# A minibinder for a Deinococcus O-methyltransferase

A phenylalanine lies on a surface helix of the target, a Deinococcus O-methyltransferase, with prolines, glutamates and arginines around it. A 64-residue, two-helix minibinder sits across this patch. Every structure and outcome here is a computed prediction, untested by experiment.

Target: MTEETLLALDSYIQKHYAHEDRVLREILSRSEAAGLRNIQLSPAQAKLLHLLVKVHGAKRILEVGTLGGYSGTWLARALPEDGKLITLEIDPHAAQVARENFAAAGLSEKVQLIEGDAIQTMKGLLGQGTFDFVFIDGHKSQYPEYYEFTMRMVRPGSLIVLDNVVQQGKVLDSSLRDIHHRKVRELNAFIGVDPRVEAIMVPTFTAKGLDGFLVVRVK

Starting binder: MSEETAQKISEEISDLFLPYLEELDELLEESDDDDDDDDLEDEAEELFYAFIGKVMRVVYEYQQ

Modelled complex:
């Protein structure tokens, strides 16, 4: 399978199943104009999360890593009328851009953006109800902590999705011991045998390269 | 199982997992890089299974 074939397939999927409307395209253009990195989900990845939310029937979503609000918009649009998304962003500049993007998308009443360090914010959320669906896309070195705080805020039947768990295949290379690769690899290994959950890794091939989701269901 | 029991299990497992990661970090940092990759992998594997054994005991005890 060549890279050209994978890119063509990604375009085919986007054209047929994951097209971006004007609102989504404007989120991307505002985010770029504001200097945010172009590291948000591909449309195909975002549509998969959107469908998972709808199939689950989730009403309360936690997102770790807002950036410009692209994935948050896809998640929030999958919510029922009374649904809520709480999304966490450490960078004040990204948080401001995301607030503007959510407002322009008509989502201000569904989305609560909390600015600050994600671990500190998650500590403050303990005891304030559980989440039906959690999307983890923050700092890779903190994935074990995000997961363990998440496990204290979910219920049987909740879904947890972690992005960037394949890292262009680098997850297979145990000689990469820097914290961004190592911590993800260590968490992947534990989730595979964690008795609290059942899980599957879903590789993704998009214009942004080879990566994947870890999809985790709480027992 | 109640949400309260599930929460307690999750807290106890969290109290095991994060320290295990610290132990693994120390093992990897103190290791000699020469020709001991097989020994390092064996030690890391033993540490992982010891950790998993503790996790499974937590689950078992709450099923009593």
């Amino acid at each position: 399978m060549t890279e050209e074939t994978l890119l063509a397939l990604d375009s085919y999927i986007q054209k047929h199943y994951a097209h971006e409307d004007r609102v989504l395209r404007e989120i991307l253009s505002r985010s770029e104009a504001a200097g945010l990195r172009n590291i948000q989900l591909s449309p195909a990845q975002a549509k998969l999360l959107h469908l998972l939310v709808k199939v689950h029937g989730a009403k309360r979503i936690l997102e770790v890593g807002t950036l410009g609000g692209y994935s948050g918009t896809w998640l929030a649009r999958a919510l029922p009328e009374d649904g809520k998304l709480i999304t966490l962003e450490i960078d004040p500049h990204a948080a401001q851009v995301a607030r503007e993007n959510f407002a322009a998308a008509g989502l201000s009443e569904k989305v609560q953006l909390i600015e600050g360090d994600a671990i500190q914010t998650m500590k403050g959320l303990l005891g304030q109800g559980t989440f039906d669906f959690v999307f983890i896309d923050g700092h890779k070195s903190q994935y074990p902590e995000y997961y363990e705080f998440t496990m204290r805020m979910v219920r049987p039947g909740s879904l947890i999705v972690l992005d960037n768990v394949v890292q262009q295949g680098k997850v297979l290379d145990s000689s990469l011991r820097d914290i961004h690769h190592r911590k993800v690899r260590e968490l992947n290994a534990f989730i595979g045998v964690d008795p609290r959950v059942e899980a599957i890794m879903v590789p993704t091939f998009t214009a942004k390269g080879l990566d994947g989701f870890l999809v985790v269901r709480v027992k | 199982m109640s949400e309260e029991t599930a929460q307690k299990i999750s807290e106890e497992i969290s109290d095991l997992f994060l320290p295990y990661l610290e132990e693994l970090d120390e093992l990897l940092e103190e290791s000699d890089d020469d020709d001991d990759d097989d020994d390092l992998e064996d030690e890391a594997e033993e540490l992982f299974y010891a950790f998993i054994g503790k996790v499974m005991r937590v689950v078992y005890e709450y099923q009593q």

That phenylalanine is Phe190. Residues numbered above 64 belong to the target, and the rest to the binder. Each mutant is compared with the template, the best design up to that point.

## The polar edge near Glu186 and Arg177

Would a mutant with E41Q and A44H be preferred over the starting template? Yes, it is predicted to bind better. Ala44, on helix 2, makes no lasting contact, whereas the longer, polar His44 hydrogen bonds to the target's Glu186. The binder's Tyr20 also bonds to Glu186, and Asp25 no longer sits near that like charge. Position 41 has no stable partner before or after. Neither mutation can be credited alone, and both are carried forward.

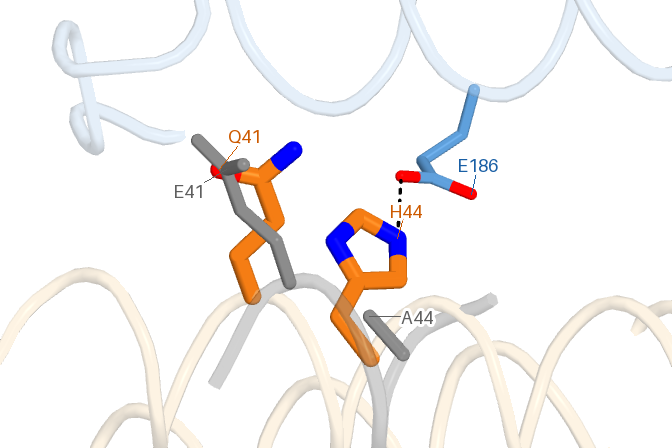
A44H and E41Q near Glu186, with old side chains in gray, new ones in orange and target residues in blue. Dashes in these pictures mark polar contacts in a single prediction; the discussion ignores those that don't recur across predictions.

Does L28Y give better affinity than the template? No, predicted affinity is about equal. Leu28, on helix 1, rests against the target's Arg177 and Arg182 and makes a backbone hydrogen bond to Arg177. Tyr28 keeps only Arg182. Elsewhere, Ser10 and Ser14 bond to Arg196 and Asp15 pairs with Arg152, but Ile13 and Leu18 lose packing. The changes may cancel, and the template stays.

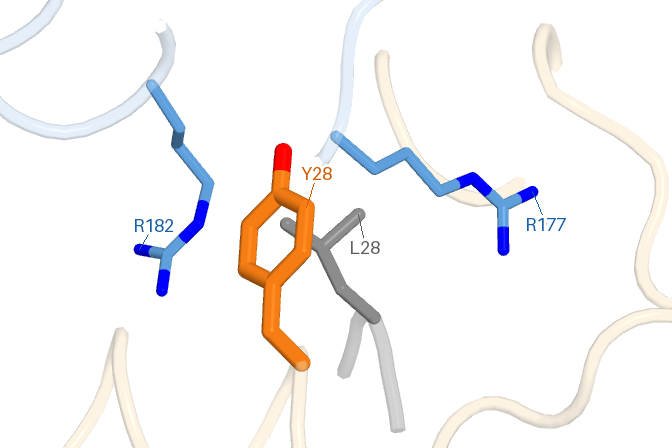
L28Y beside the target's Arg177 and Arg182.

## Along the two helices

Do S10Y, L28D and V55L together send binding up, down or nowhere? Sharply down, by prediction. The mutant has no reliable docked position, so its contacts are unknown. In the template, Ser10 grazes the target's Glu148, Met151 and Arg196, Leu28 lies against two arginines, and Val55 rests on Pro195. Larger side chains at 10 and 55 might crowd the interface, while aspartate offers little nonpolar surface at 28. The template is kept.

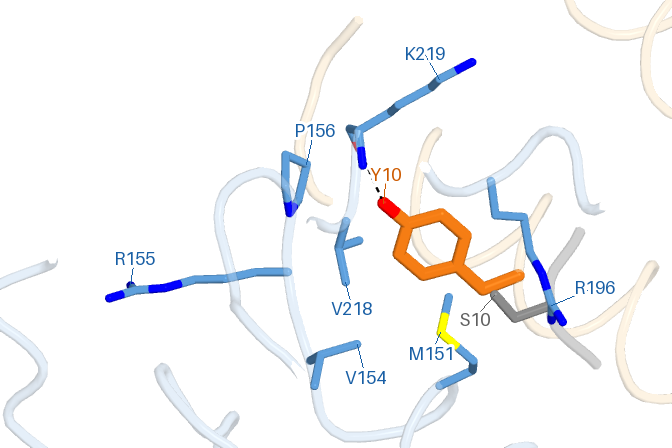
S10Y among target residues including Met151, Pro156, Arg196 and Lys219.

Do S14K, L18Y and F51H make the association less stable? Yes, it is predicted to be much less stable, with no dependable placement of the binder. Ser14 had hydrogen bonded to the target's Glu148, Leu18 had covered Pro144, Glu145 and Glu148, and Phe51 had leaned on Phe190. Lysine could in principle pair with glutamate, but it and tyrosine may be too large here. The cause is not isolated, and none of the three is retained.

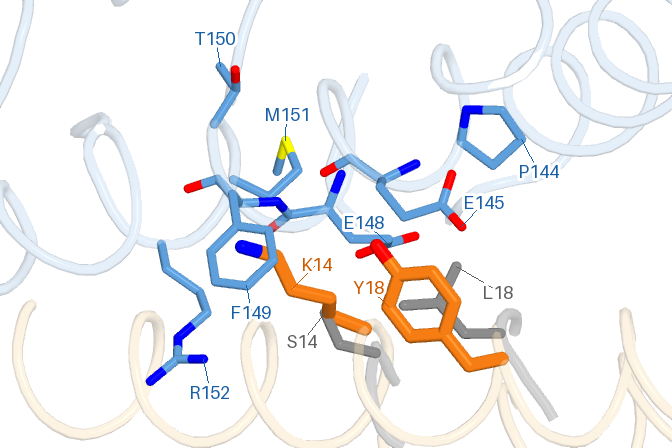
L18Y and S14K laid onto the earlier design's pose, near Pro144, Glu145, Glu148 and Arg152.

Do I9M, L21V and L28Y make a better or a worse binder? A better one, the prediction says. Leu21 touches the target's Pro144 and Glu186, while the shorter Val21 touches Pro144 and Lys183. Tyr28 now lies against both Arg177 and Arg182, though Leu28's backbone bond is gone. Position 9 stays out of contact. Ser10 and Ser14 gain bonds to Arg196 as Ile13 and Phe48 leave Phe190.

L28Y alone was neutral, so the gain may come from Val21 or from the combination. This mutant becomes the template.

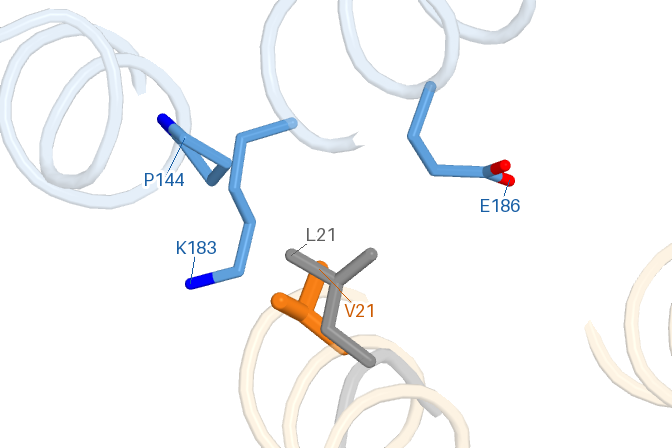
L21V with the target's Pro144, Lys183 and Glu186.

If only improvements are worth making, does a mutant with A6R, P19A, D38E and I52V qualify? It does, as predicted binding goes up. Arg6 brushes the target's Pro156 and Lys219, which alanine did not reach. Ile52 had packed against Phe190 and Val193, but Val52 only skims Val193. Positions 19 and 38 remain out of contact, His44 settles against Glu186, and Ser10 loses some packing on Arg196.

These contacts hardly explain the gain. Replacing proline, which disrupts helices, may steady helix 1, though that is not tested alone. All four mutations join the template.

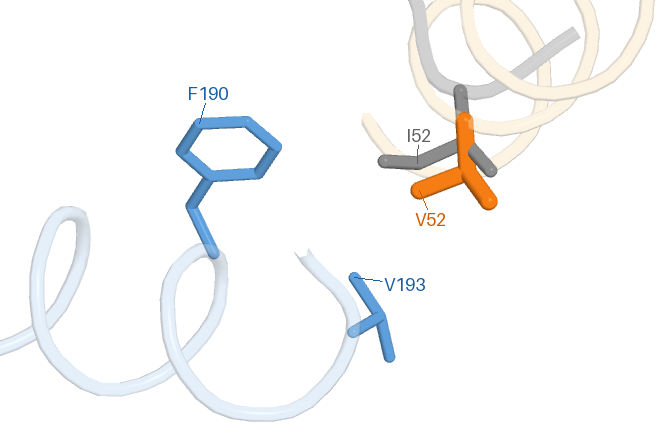
I52V next to the target's Phe190 and Val193.

Would a mutant with E3I, I13D and V55Y be favored over the template? No, the template is predicted to bind far better, and the mutant finds no convincing pose. Glu3 had only grazed the target's Pro156, while Ile13 lay against Arg196 and Val55 against Pro195. Aspartate removes nonpolar packing at 13, and tyrosine may overfill the space at 55. Both mutants that enlarge Val55 fare badly, but each carries other changes.

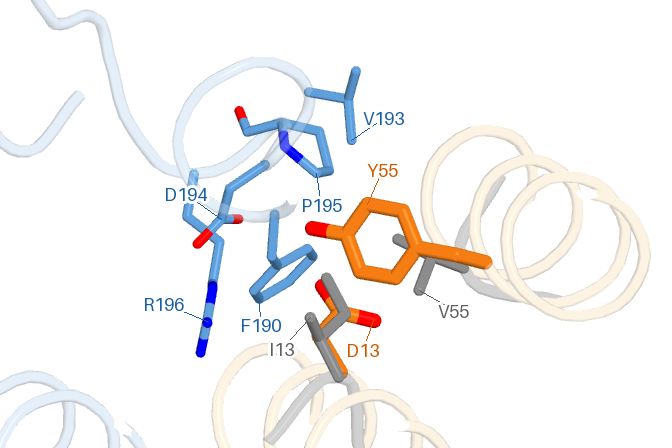
V55Y and I13D laid onto the earlier design's pose, near Phe190, Pro195 and Arg196.

## Around Phe190 and Glu148

Does F51I improve affinity? No, the computed affinity is about the same. Phe51, on helix 2, meets the target's Phe190, whereas Ile51 makes no lasting contact. The binder's Val55 picks up Phe190 instead, which may compensate. An aromatic pairing here seems optional, although the template keeps Phe51.

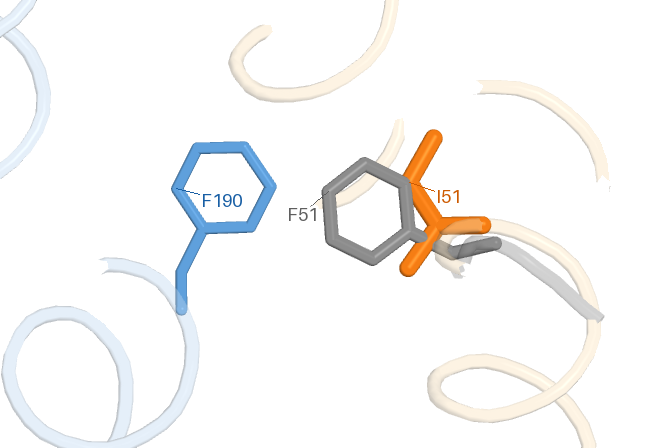
F51I beside the target's Phe190.

Which way does binding move with S14H and L18A? Steeply down, in the prediction. Ser14 bonds to the target's Glu148 and Arg196, while the bulkier His14 bonds to Glu148 and Arg152. Ala18 loses leucine's whole patch on Pro144, Glu145 and Glu148. Val21 also leaves Pro144 and Lys183, and Tyr20 loses its bond to Glu186. New contacts from Ile13 and Gln41 apparently cannot make up for a loosened helix 1, and the mutant is set aside.

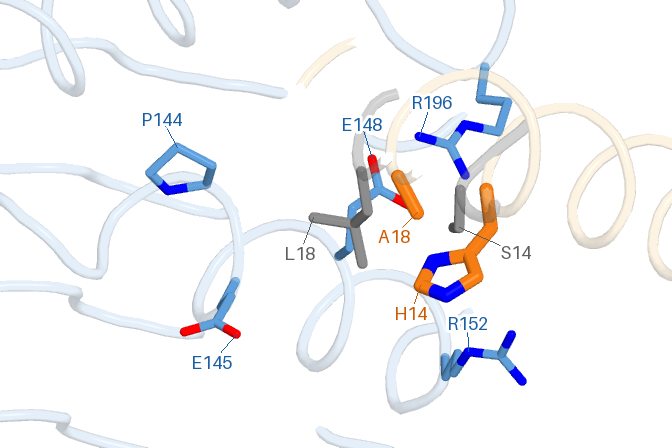
S14H and L18A with the target's Pro144, Glu145, Glu148, Arg152 and Arg196.

Is the complex less stable with I13M, L18A and Q41Y? Yes, its predicted stability falls greatly. Met13 extends isoleucine's contact with the target's Arg196 to Phe190 and Pro195, but Ala18 only brushes Glu148. Tyr41 rests against Ser174, replacing the hydrogen bond that Gln41 makes in the template. Ser14 lets go of Glu148, and Tyr20 loses its bond to Glu186.

L18A is shared with the previous mutant, which suggests, without proving, that leucine's nonpolar bulk matters here. The template is unchanged.

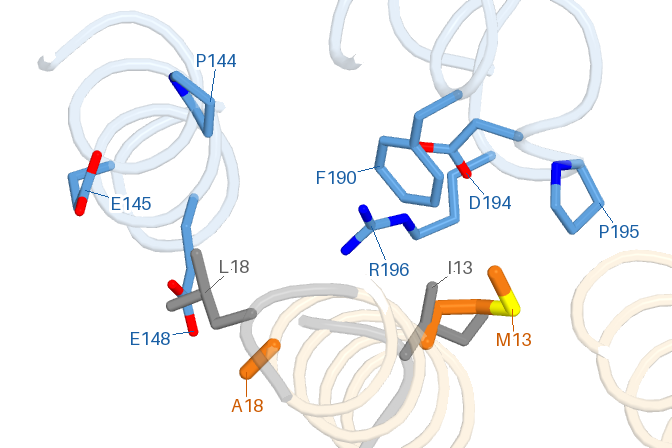
I13M and L18A near the target's Pro144, Glu148, Phe190 and Arg196.

## The middle of helix 1 and its surroundings

Does Y20F turn this into a better or a worse binder? Neither, as predicted binding stays comparable. Without its hydroxyl, residue 20 loses the hydrogen bond to the target's Glu186, and His44 loses its hold on Glu186 too. These bonds therefore seem to contribute little in this template, perhaps because water competes for the same groups. Tyr20 stays.

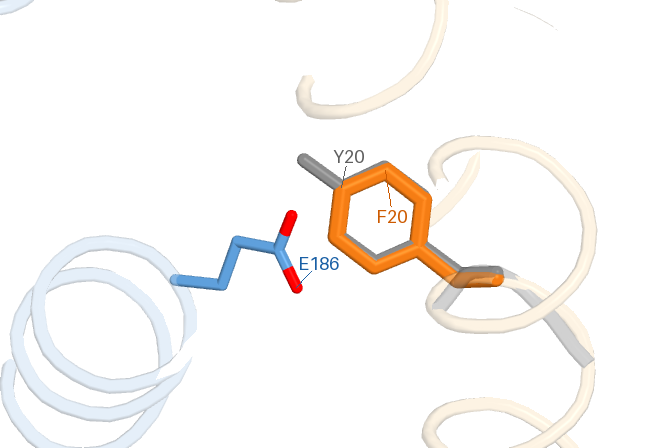
Y20F beside the target's Glu186.

Does L24A earn a place, if only better binding counts? It does, with a rise in predicted binding. Leu24 presses against the target's Glu186, while Ala24 just grazes Glu186 and Arg182. Tyr20 loses its hydrogen bond, but new packing appears between Phe17 and Glu186, Gln41 and Ser174, and His44 and Arg182. Removing bulk beside these charged residues plausibly lets both helices settle closer. L24A enters the template.

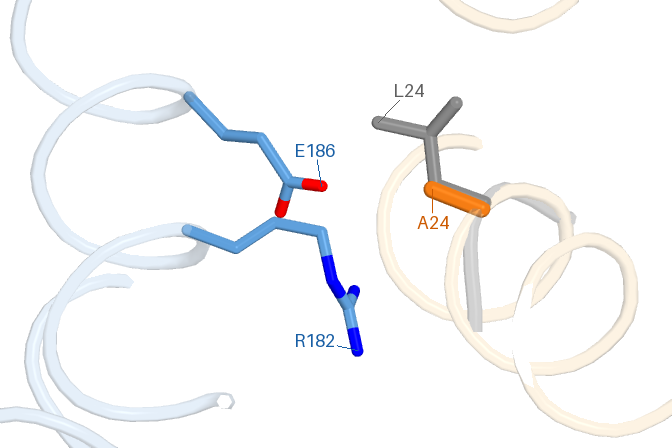
L24A with the target's Arg182 and Glu186.

Would M1L, Y20F and S31A together be preferred over the template? No, neither design is predicted to bind better. Tyr20 now only packs against the target's Glu186, which phenylalanine does too. Loop residue 31 skims Arg177 as either serine or alanine, and residue 1 has no steady partner. The template stands.

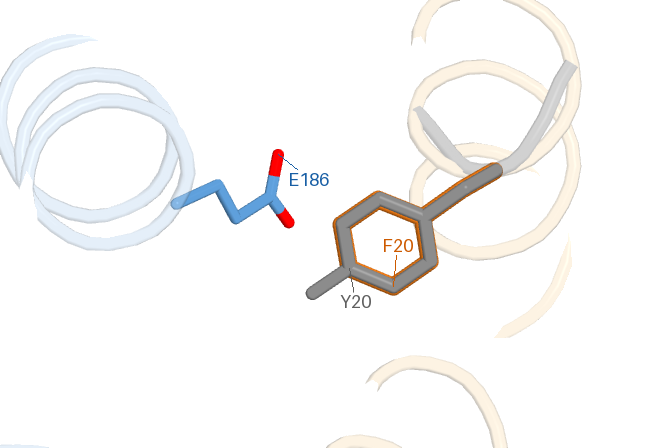
Y20F near the target's Glu186.

Does F17I give better affinity? No, predicted affinity is far poorer. Phe17 spans the target's Pro144, Glu148, Glu186, Leu187 and Phe190, whereas Ile17 reaches only Glu148 and Phe190. Ser14 and Leu18 lose packing as well, while Tyr20 and Val21 shift onto Phe190 and Ile13 onto Pro195. Hydrophobicity alone appears insufficient: the broad ring probably fills this space and keeps helix 1 in position. Phe17 is retained.

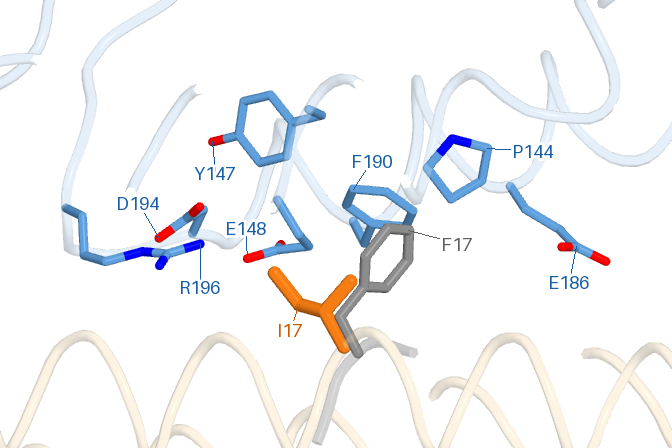
F17I among target residues including Pro144, Tyr147, Glu148, Glu186 and Phe190.

Is binding up, down or flat with Y20F, S31A and E43R? Flat, by prediction. Residue 20 still lies against the target's Glu186, and residue 31 still brushes Arg177. Position 43 on helix 2 has no stable target contact with either charge, which probably explains why the reversal is tolerated. Nothing is carried forward.

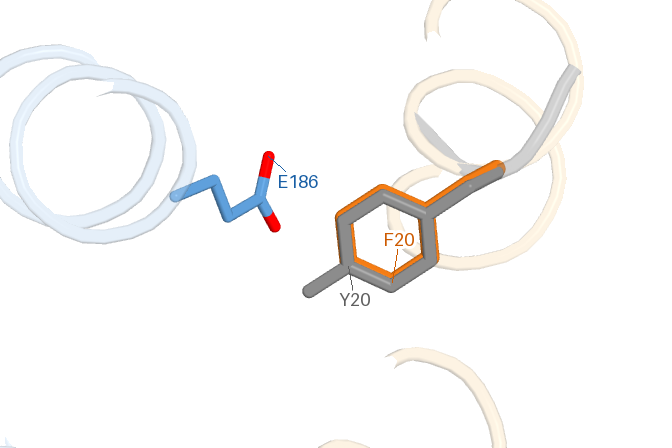
Y20F and the target's Glu186.

Do K8E, Y20F and Y49K destabilize the association? No, computed stability is about the same. Positions 8 and 49 stay clear of the target before and after, and Phe20 preserves the packing against Glu186. The binder's Val52 gains contact with Val193 to no evident benefit, so the template remains.

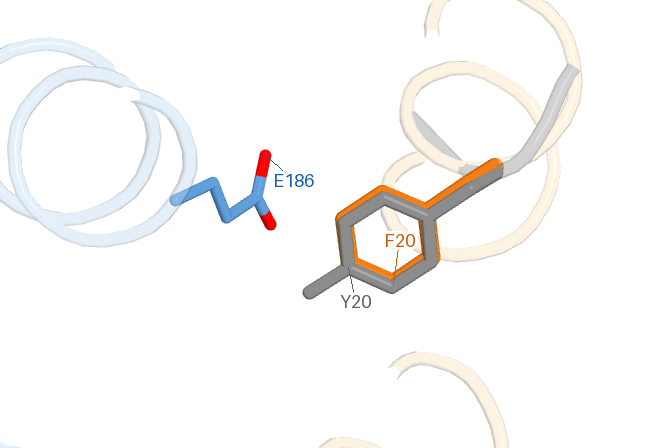
Y20F shown with the target's Glu186.

## The interface as a whole

The best design is the template that took up L24A. It also carries A6R, I9M, P19A, L21V, L28Y, D38E, E41Q, A44H and I52V. It is predicted to bind far better than the starting binder, with a confidently modelled interface.

Final binder: MSEETRQKMSEEISDLFLAYVEEADELYEESDDDDDDEDLQDEHEELFYAFVGKVMRVVYEYQQ

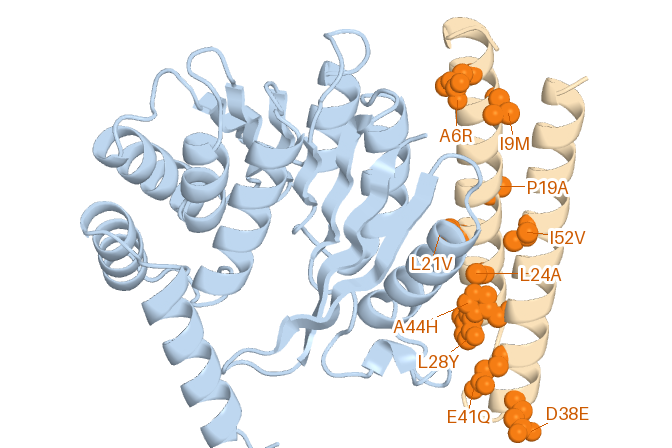
The final complex, with the target in pale blue, the binder in pale orange and side chains that differ from the start as orange spheres.

The predictions favor a broad aromatic ring at binder position 17, between the target's Pro144, Leu187 and Phe190. With less certainty, they favor leucine at 18 over Pro144, a small serine at 14 bonding to Glu148 and Arg196, and Ser10 and Ile13 beside Arg196. Alanine is preferred to leucine at 24, and valine suits 21. On helix 2, nonpolar residues at 48, 51, 55 and 59 cover Ala189, Phe190 and Pro195, though 51 need not be aromatic.

At the polar edge, Asp25 forms salt bridges with the target's Arg182 and Lys183, and Asp37 with Arg177. Tyr28 lies against Arg177 and Arg182, Gln41 bonds to Ser174, and His44 meets Arg182 and Glu186. Position 20 accepts either tyrosine or phenylalanine, and charge changes at 8, 43 and 49 appear harmless.

The clearest thing to avoid is trading away the ring at 17. The predictions also argue against shrinking or enlarging Leu18, adding bulk at 10, 14 or 55, and placing aspartate at 13 or 28, although those changes were only tried in combination with others.